The target is an OB-fold nucleic acid binding domain-containing protein from Actinomycetes.

Target sequence: LYVSDHPLFGLEHVLSDKADAGISQLTGGDFGDGAVVTIGGIISGLQRKMTKQGHAWAIATVEDLAGSLECMFFPATYQLVSTQLVEDAVVFVKGRLDKREDVPRLVAMELMIPDLSNAGTNAPVVLTIPATRITPPMVSRLG

Starting minibinder sequence: SAEEMAREIEEAVKDLEPDEAVGFDLSPFLGTGATIDLKFPGRRVVAYQDSPDTIYIMKRKRPPKDSKIRITIDKDGNITIENN

A model of the two together, with the target as the first chain:
């Protein structure tokens, strides 16, 4: 059974399992400069670059449903993950937020490729709202 | 020396274009307690740590300002980067 009118529904569930927050929440006021976070999304753009010394590196744009974030993979990190860093890949990126300019970026530390082989075995999603408040950026507090 | 490294870094950064990066191996200074002070008049640059002994300095697209970067390498080998 295929649900073709919801291509991102299963992806949203997978993303919420490991991502700290949606990209728009990370670029907003909920997370400060230098915070170490994990984001999830699709690589919508990839710029392969060389340093002045000739070492390969990259800037990948990772996009979720609500926003996008440029992720810098400097040479040591890029060397570890370069074969997995391709356009249209669904990824998680762990890195440090850089908000020192007017457009936030992520300094990538790790790349993880989620296992999407179970996309056809969706568990029912039951959304339970606490009596007090929904706090989107504080997923770890739902305990 | 930390002063010689600072001059080498300042010279290597001079000709960066926006979003270009140049890397520096700080392994000779691990465990020394060294401080490396960098000045970049008229340039907006930022330093990032990529690995335990390597930093990258990148020119940013924002309007020019004077940038000062202090790199401290403590006795335990930790690198701390203060971007002004």

All structures and effects described here are computed rather than measured, and rest on how a structure prediction rates the interface.

## Design 1

Q: What follows from changing Arg44 to Gln in a binder loop?

A: Predicted binding is about the same, and the starting design remains the incumbent. Arg44 only grazes target Glu101, and Gln finds no steady partner, so the positive charge appears dispensable here. Binder Arg60 also no longer sits close to the like charge of target Arg105, with no net benefit.

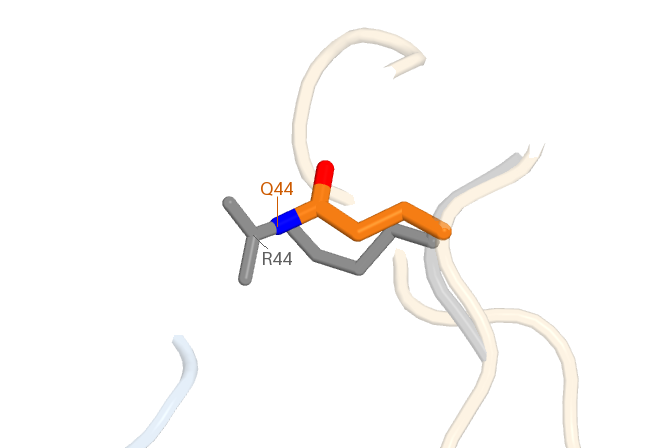
Binder Arg44 to Gln, old side chain gray and new orange; target residues, blue in these close-ups, are too distant to be drawn. Dashes in these pictures mark polar contacts in a single prediction; only those that persist from model to model count as bonds in the text.

## Design 2

Q: How does the binder fare with Asp19 to Tyr and Arg62 to Phe in loops, plus Val22 to Thr and Asp50 to Tyr in strands?

A: It ranks far lower. In the incumbent, Asp19 forms a salt bridge with target Arg105, Val22 rests against target Lys52 and Gln53, Asp50 hydrogen bonds to target Ala76 and Thr77, and Arg62 bonds to the backbone of target Glu101. The variant cannot be placed reliably, and no single substitution can be blamed.

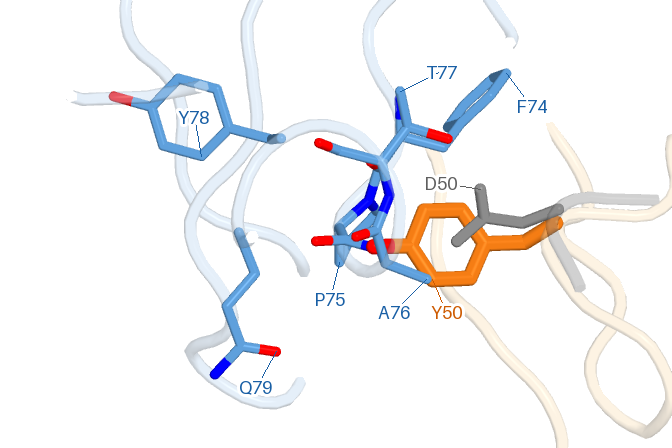
Binder Asp50 to Tyr, overlaid on the earlier pose, with target Phe74 through Gln79.

## Design 3

Q: What about Glu20 to Tyr, Val22 to Met, Asp50 to Asn and Arg62 to Lys in the binder?

A: Predicted affinity decreases sharply, and the docking becomes uncertain. Tyr cannot reproduce the salt bridge from loop residue Glu20 to target Lys52, and Asn removes the charge beside target Ala76 and Thr77. Either loss could matter, but the four effects are entangled.

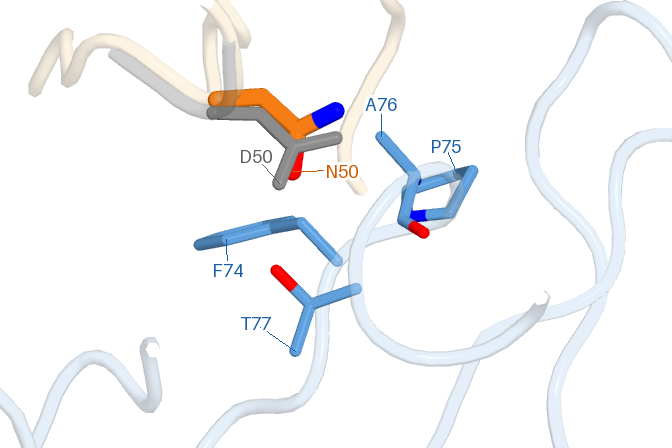
Binder Asp50 to Asn, overlaid on the earlier pose, with target Phe74 through Thr77.

## Design 4

Q: What does reversing a binder loop charge, Arg60 to Glu, do?

A: The modelled interaction gets stronger, making this the incumbent. Arg60 pairs with target Asp98 and leans on Glu101, but lies near the target's positive Arg105. Glu instead forms a salt bridge with Arg105, while binder Val22 loses its packing against target Gln53. Relief of the repulsion between the arginines is a plausible reason for the gain.

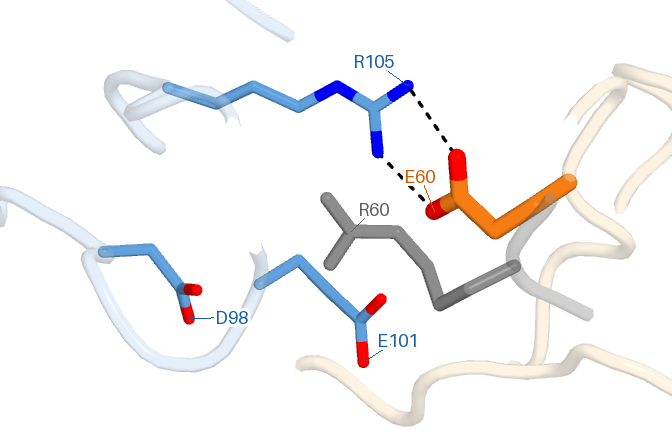
Binder Arg60 to Glu, with target Asp98, Glu101 and Arg105.

## Design 5

Q: With Glu60 carried forward, what is the effect of Phe40 to Ile in the binder's second strand?

A: The ranking hardly moves, and the incumbent stays. Neither side chain keeps contact with the target, which probably explains why exchanging these hydrophobic residues matters so little.

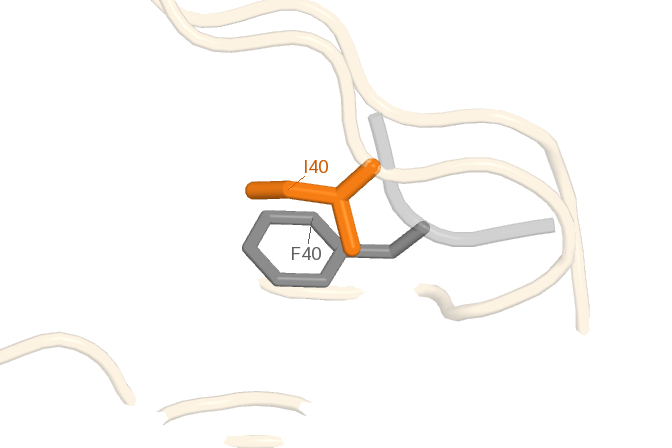
Binder Phe40 to Ile, with no target residue near enough to draw.

## Design 6

Q: How does Asp15 to Asn, in a binder loop, compare with the incumbent?

A: Predicted binding is much weaker, with no dependable model of the complex. Asp15 only brushes target Lys52. Asn is similar in size but neutral, so attraction to that lysine may be lost, although so light a contact does not explain so large a drop.

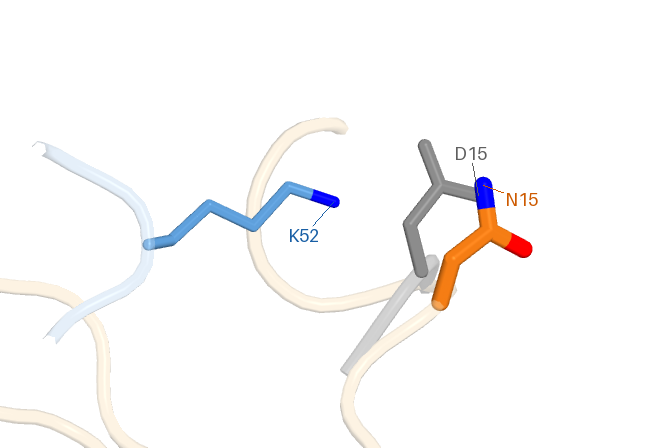
Binder Asp15 to Asn, overlaid on the earlier pose, with target Lys52.

## Design 7

Q: What happens when the binder's loops receive Asp19 to Gly, Ala21 to Pro, Phe29 to Leu and Arg62 to Pro?

A: The design ranks far lower, and its placement is unresolved. In the incumbent, Ala21 shares a backbone hydrogen bond with target Lys52 and touches target Trp57. Asp19 and Arg62 now make only glancing contacts, and Phe29 has no steady one. Gly and Pro could reshape the loops, but this design isolates no cause.

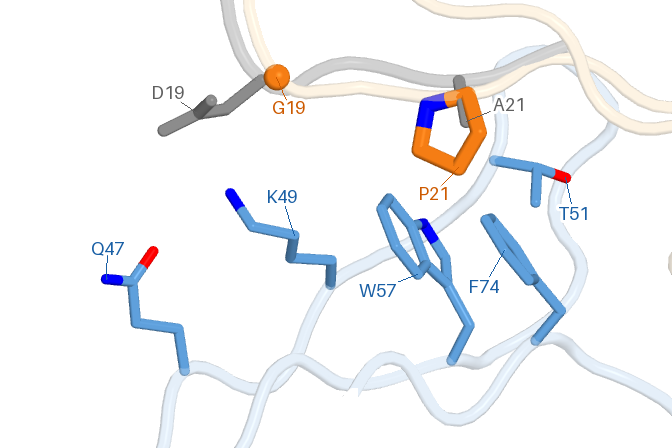
Binder Ala21 to Pro and Asp19 to Gly, overlaid on the earlier pose, with target Gln47, Lys49, Thr51, Trp57 and Phe74.

## Design 8

Q: What comes of Leu16 to Glu in a binder loop?

A: Predicted affinity is essentially unchanged, so Leu stays. Leu16 lies just within reach of target Lys52. Glu could in principle pair with that lysine but makes no lasting contact, suggesting that a nearby opposite charge also needs suitable geometry.

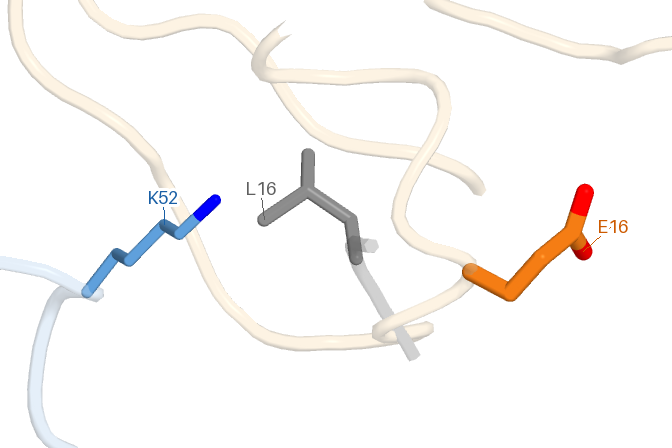
Binder Leu16 to Glu, with target Lys52.

## Design 9

Q: Where does Tyr48 to Leu, in the binder's third strand, rank?

A: About level with the incumbent, which is retained. Tyr48 lies against target Met72, Phe74, Asp98 and Val107 and hydrogen bonds to target Arg105. Leu keeps all but the Met72 and Arg105 contacts.

Elsewhere, binder Ala12 and Val22 gain contacts with target Lys52 and Gln53, while binder Arg44, Ala47 and Asp50 lose polar links to target Glu101, Arg100 and Ala76, respectively. Hydrophobic bulk may suffice at position 48, or the gains and losses may cancel.

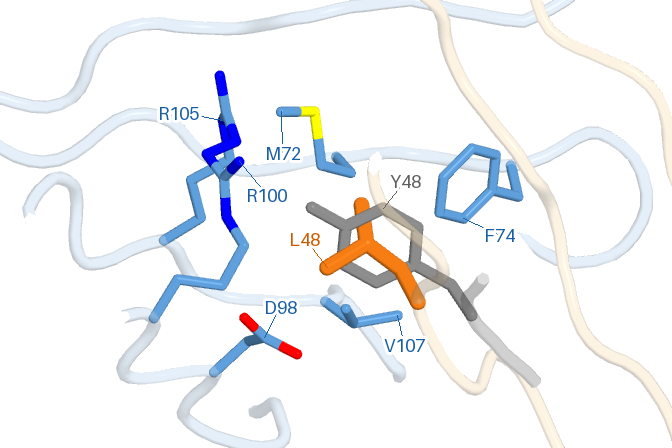
Binder Tyr48 to Leu, with target Met72, Phe74, Asp98, Arg100, Arg105 and Val107.

## Design 10

Q: What does Glu60 to Leu do in its binder loop?

A: The modelled interaction holds steady, and Glu60 is kept. Leu gives up the salt bridge to target Arg105 and settles against target Glu101. Since a neutral residue does about as well, the gain in design 4 probably owes more to removing Arg than to making that bridge.

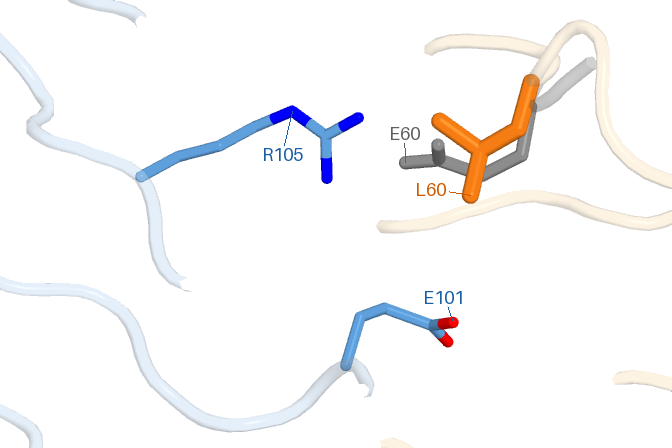
Binder Glu60 to Leu, with target Glu101 and Arg105.

## Design 11

Q: How does the binder respond to the loop substitution Asp19 to Lys?

A: Predicted affinity decreases greatly, and no trustworthy pose emerges. Asp19 skims target Gln47, Lys49 and Trp57. Lys might be repelled by Lys49, or the loop might depend on Asp itself; these faint contacts cannot settle which.

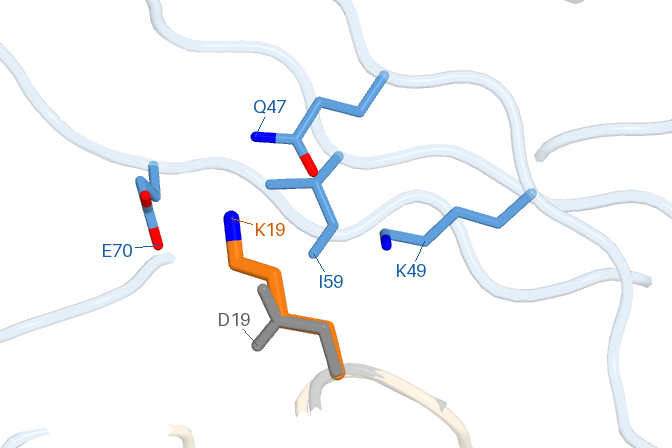
Binder Asp19 to Lys, overlaid on the earlier pose, with target Gln47, Lys49, Ile59 and Glu70.

## Design 12

Q: What is the result of Asp50 to Trp in the binder's third strand?

A: Predicted binding is far weaker. Asp50 fits against target Phe74 and Ala76 and hydrogen bonds to the Ala76 backbone at the start of a helix, a setting that often suits a small acidic residue. Trp probably lacks both the fit and the chemistry, though its pose is too uncertain to inspect.

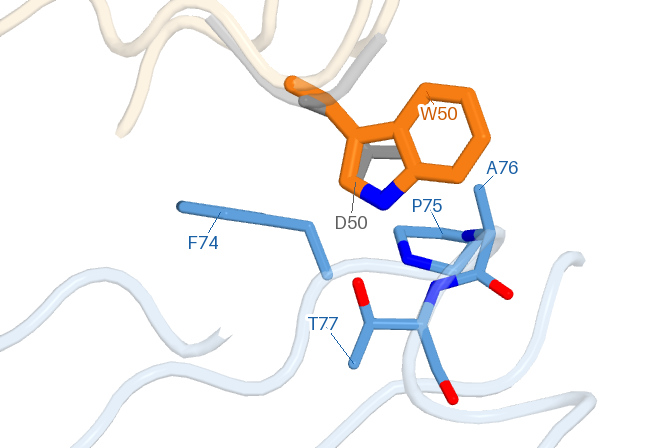
Binder Asp50 to Trp, overlaid on the earlier pose, with target Phe74 through Thr77.

## Design 13

Q: What about Tyr56 to Arg in the binder's fourth strand?

A: The modelled interaction gets much weaker. Tyr56 nestles against target Thr51, Phe74 and Pro75. With Arg, the binder docks differently and the new charge lies near target Arg100, also positive. The original, largely nonpolar patch seems better served by an aromatic ring.

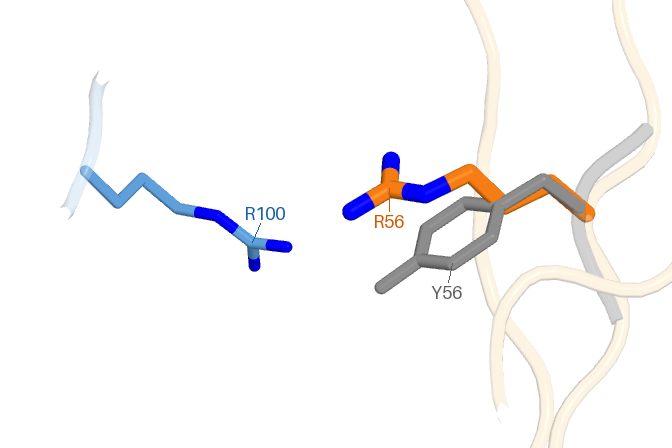
Binder Tyr56 to Arg, the old binder overlaid on the new pose, with target Arg100.

## Design 14

Q: How does Val46 to Tyr, in the binder's third strand, turn out?

A: It ranks far lower and has no well-defined position on the target. Val46 sits against target Glu101. A large ring may not fit where that compact side chain does, but crowding is only an inference.

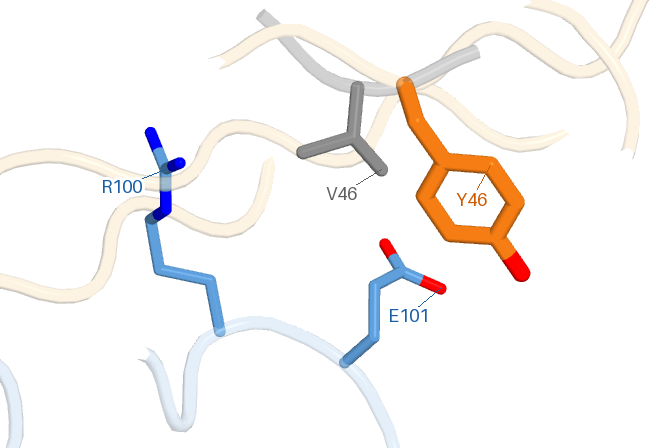
Binder Val46 to Tyr, overlaid on the earlier pose, with target Arg100 and Glu101.

## Design 15

Q: What if Lys14 to Glu in the binder's first helix joins Asp19 to Gly, Glu60 to Tyr and Arg62 to Pro in its loops?

A: Predicted affinity decreases steeply, leaving the arrangement of the complex in doubt. Of the four original residues, only Glu60 has a firm partner, target Arg105. Design 10 tolerates losing that salt bridge, so its loss alone is an unlikely explanation.

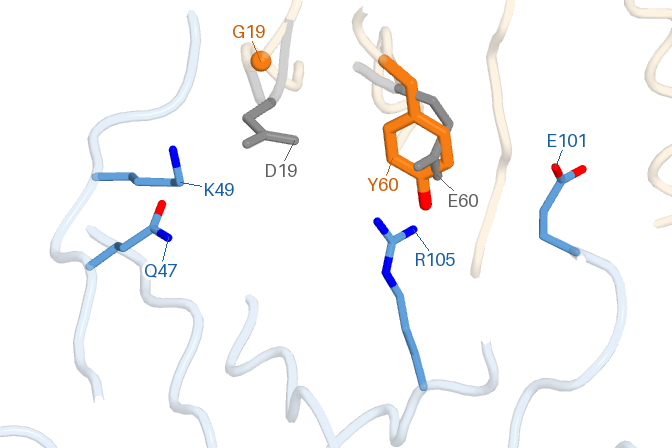
Binder Glu60 to Tyr and Asp19 to Gly, overlaid on the earlier pose, with target Gln47, Lys49, Glu101 and Arg105.

## Design 16

Q: What does binder Asp19 to Gly do by itself?

A: Predicted binding is much weaker, again without a reliable pose. This substitution could therefore account for designs 7 and 15, leaving its companions there unjudged. With both Gly and Lys disfavored, Asp may supply attraction to target Lys49 or hold the loop in shape, despite its light contacts.

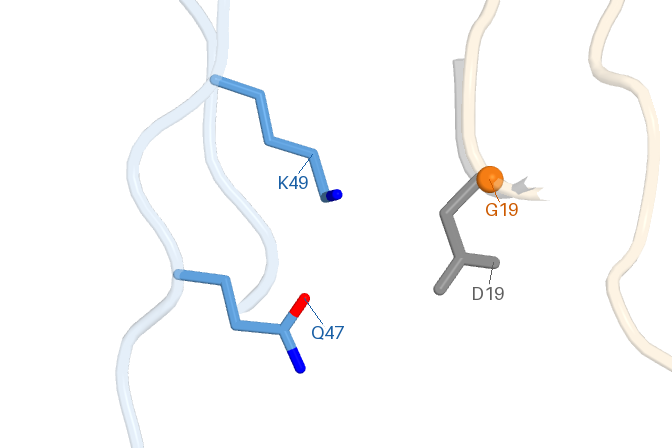
Binder Asp19 to Gly, overlaid on the earlier pose, with target Gln47 and Lys49.

## Design 17

Q: How does the binder fare with Lys14 to Glu, Ala21 to Pro, Phe40 to Ile and Pro63 to Leu together?

A: Predicted affinity increases, and all four pass into the new incumbent. Pro21 preserves alanine's backbone hydrogen bond with target Lys52 and extends the packing from target Trp57 to Thr51 and Phe74. Binder Asp19 now forms a salt bridge with target Lys49, and binder Asp50 gains a hydrogen bond to the backbone of target Thr77.

Binder positions 14, 40 and 63 have no steady target contact before or after. Proline's added surface and rigidity make it the likeliest contributor, but it is not tested alone.

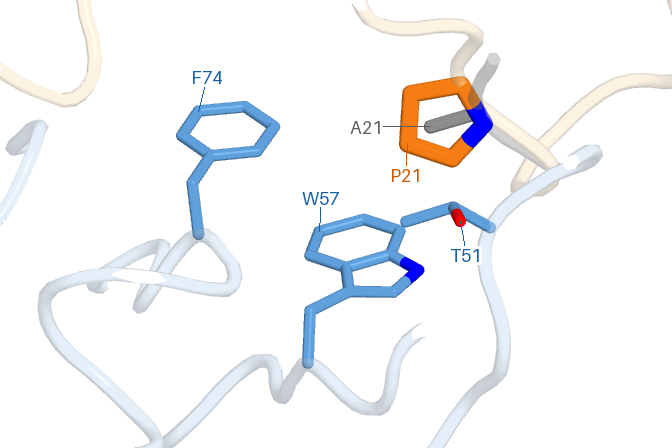
Binder Ala21 to Pro, with target Thr51, Trp57 and Phe74.

## Design 18

Q: What happens when this incumbent takes Asp50 to Tyr in its third strand?

A: The modelled interaction gets far weaker. Tyr touches target Ala76, Thr77 and Val107 and still hydrogen bonds to Thr77, but loses aspartate's bonds to the Ala76 and Thr77 backbone. The pose shifts, breaking the backbone bonds from binder Pro21 and Gly23 to target Lys52 and Gln53. New contacts from binder Glu20, Gln49 and Tyr56 do not compensate. Like Trp, Tyr seems too bulky to replace this anchor.

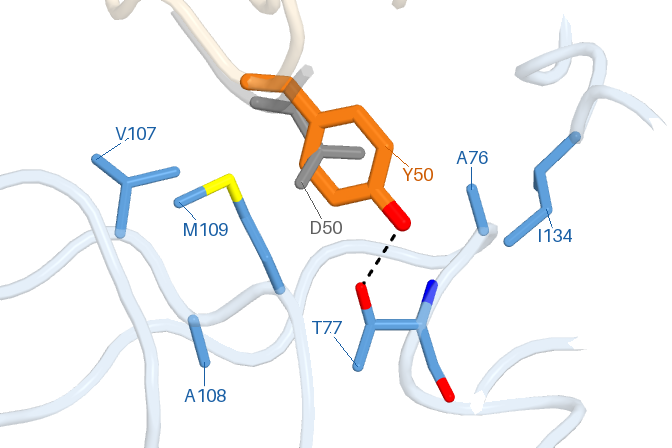
Binder Asp50 to Tyr, the old binder overlaid on the new pose, with target residues including Ala76, Thr77 and Val107.

## Design 19

Q: What is the effect of Val46 to Asn in the binder's third strand?

A: Predicted binding is much stronger, and the substitution is kept. Where Val merely rests on target Glu101, Asn hydrogen bonds to it and lies against target Arg100. A compact polar amide plausibly suits this charged loop better than nonpolar Val or bulky Tyr. The gain comes even though binder Glu60 now approaches the like charge of target Glu101, and binder Val22 and Tyr48 lose packing against target Lys52 and Asp98, respectively.

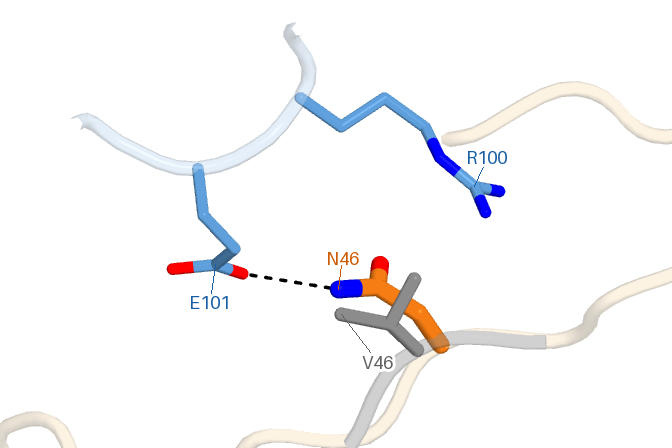
Binder Val46 to Asn, with target Arg100 and Glu101.

## What the predictions favor

Design 19 is the best overall and ranks far higher than the start. It carries Lys14 to Glu, Ala21 to Pro, Phe40 to Ile, Val46 to Asn, Arg60 to Glu and Pro63 to Leu.

Final sequence: SAEEMAREIEEAVEDLEPDEPVGFDLSPFLGTGATIDLKIPGRRVNAYQDSPDTIYIMKEKRLPKDSKIRITIDKDGNITIENN

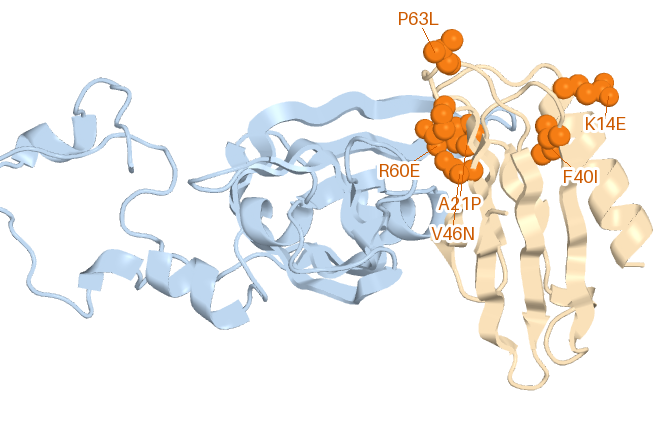
The whole final complex, target pale blue and binder pale orange, with side chains that differ from the start as orange spheres.

The predictions favor nonpolar cover for target Phe74 and its neighbors Trp57, Met72, Pro75 and Val107, supplied by binder Pro21, Tyr48, Tyr56 and Met58. Leu serves about as well at position 48, whereas Arg at 56 is strongly disfavored.

Around that patch, they favor compact polar side chains: binder Asp50 at the target helix bearing Ala76 and Thr77, binder Asn46 beside target Arg100 and Glu101, and binder Asp15 and Asp19 facing target Lys52 and Lys49. Backbone hydrogen bonds from binder positions 21 and 23 hold the target's Lys52 and Gln53 loop. At binder position 60, near target Arg105, either Glu or Leu is preferable to Arg.

The binder changes to avoid are large aromatic rings at 46 or 50 and loss of the aspartates at 15 and 19, which matter to predicted binding even when their contacts look slight.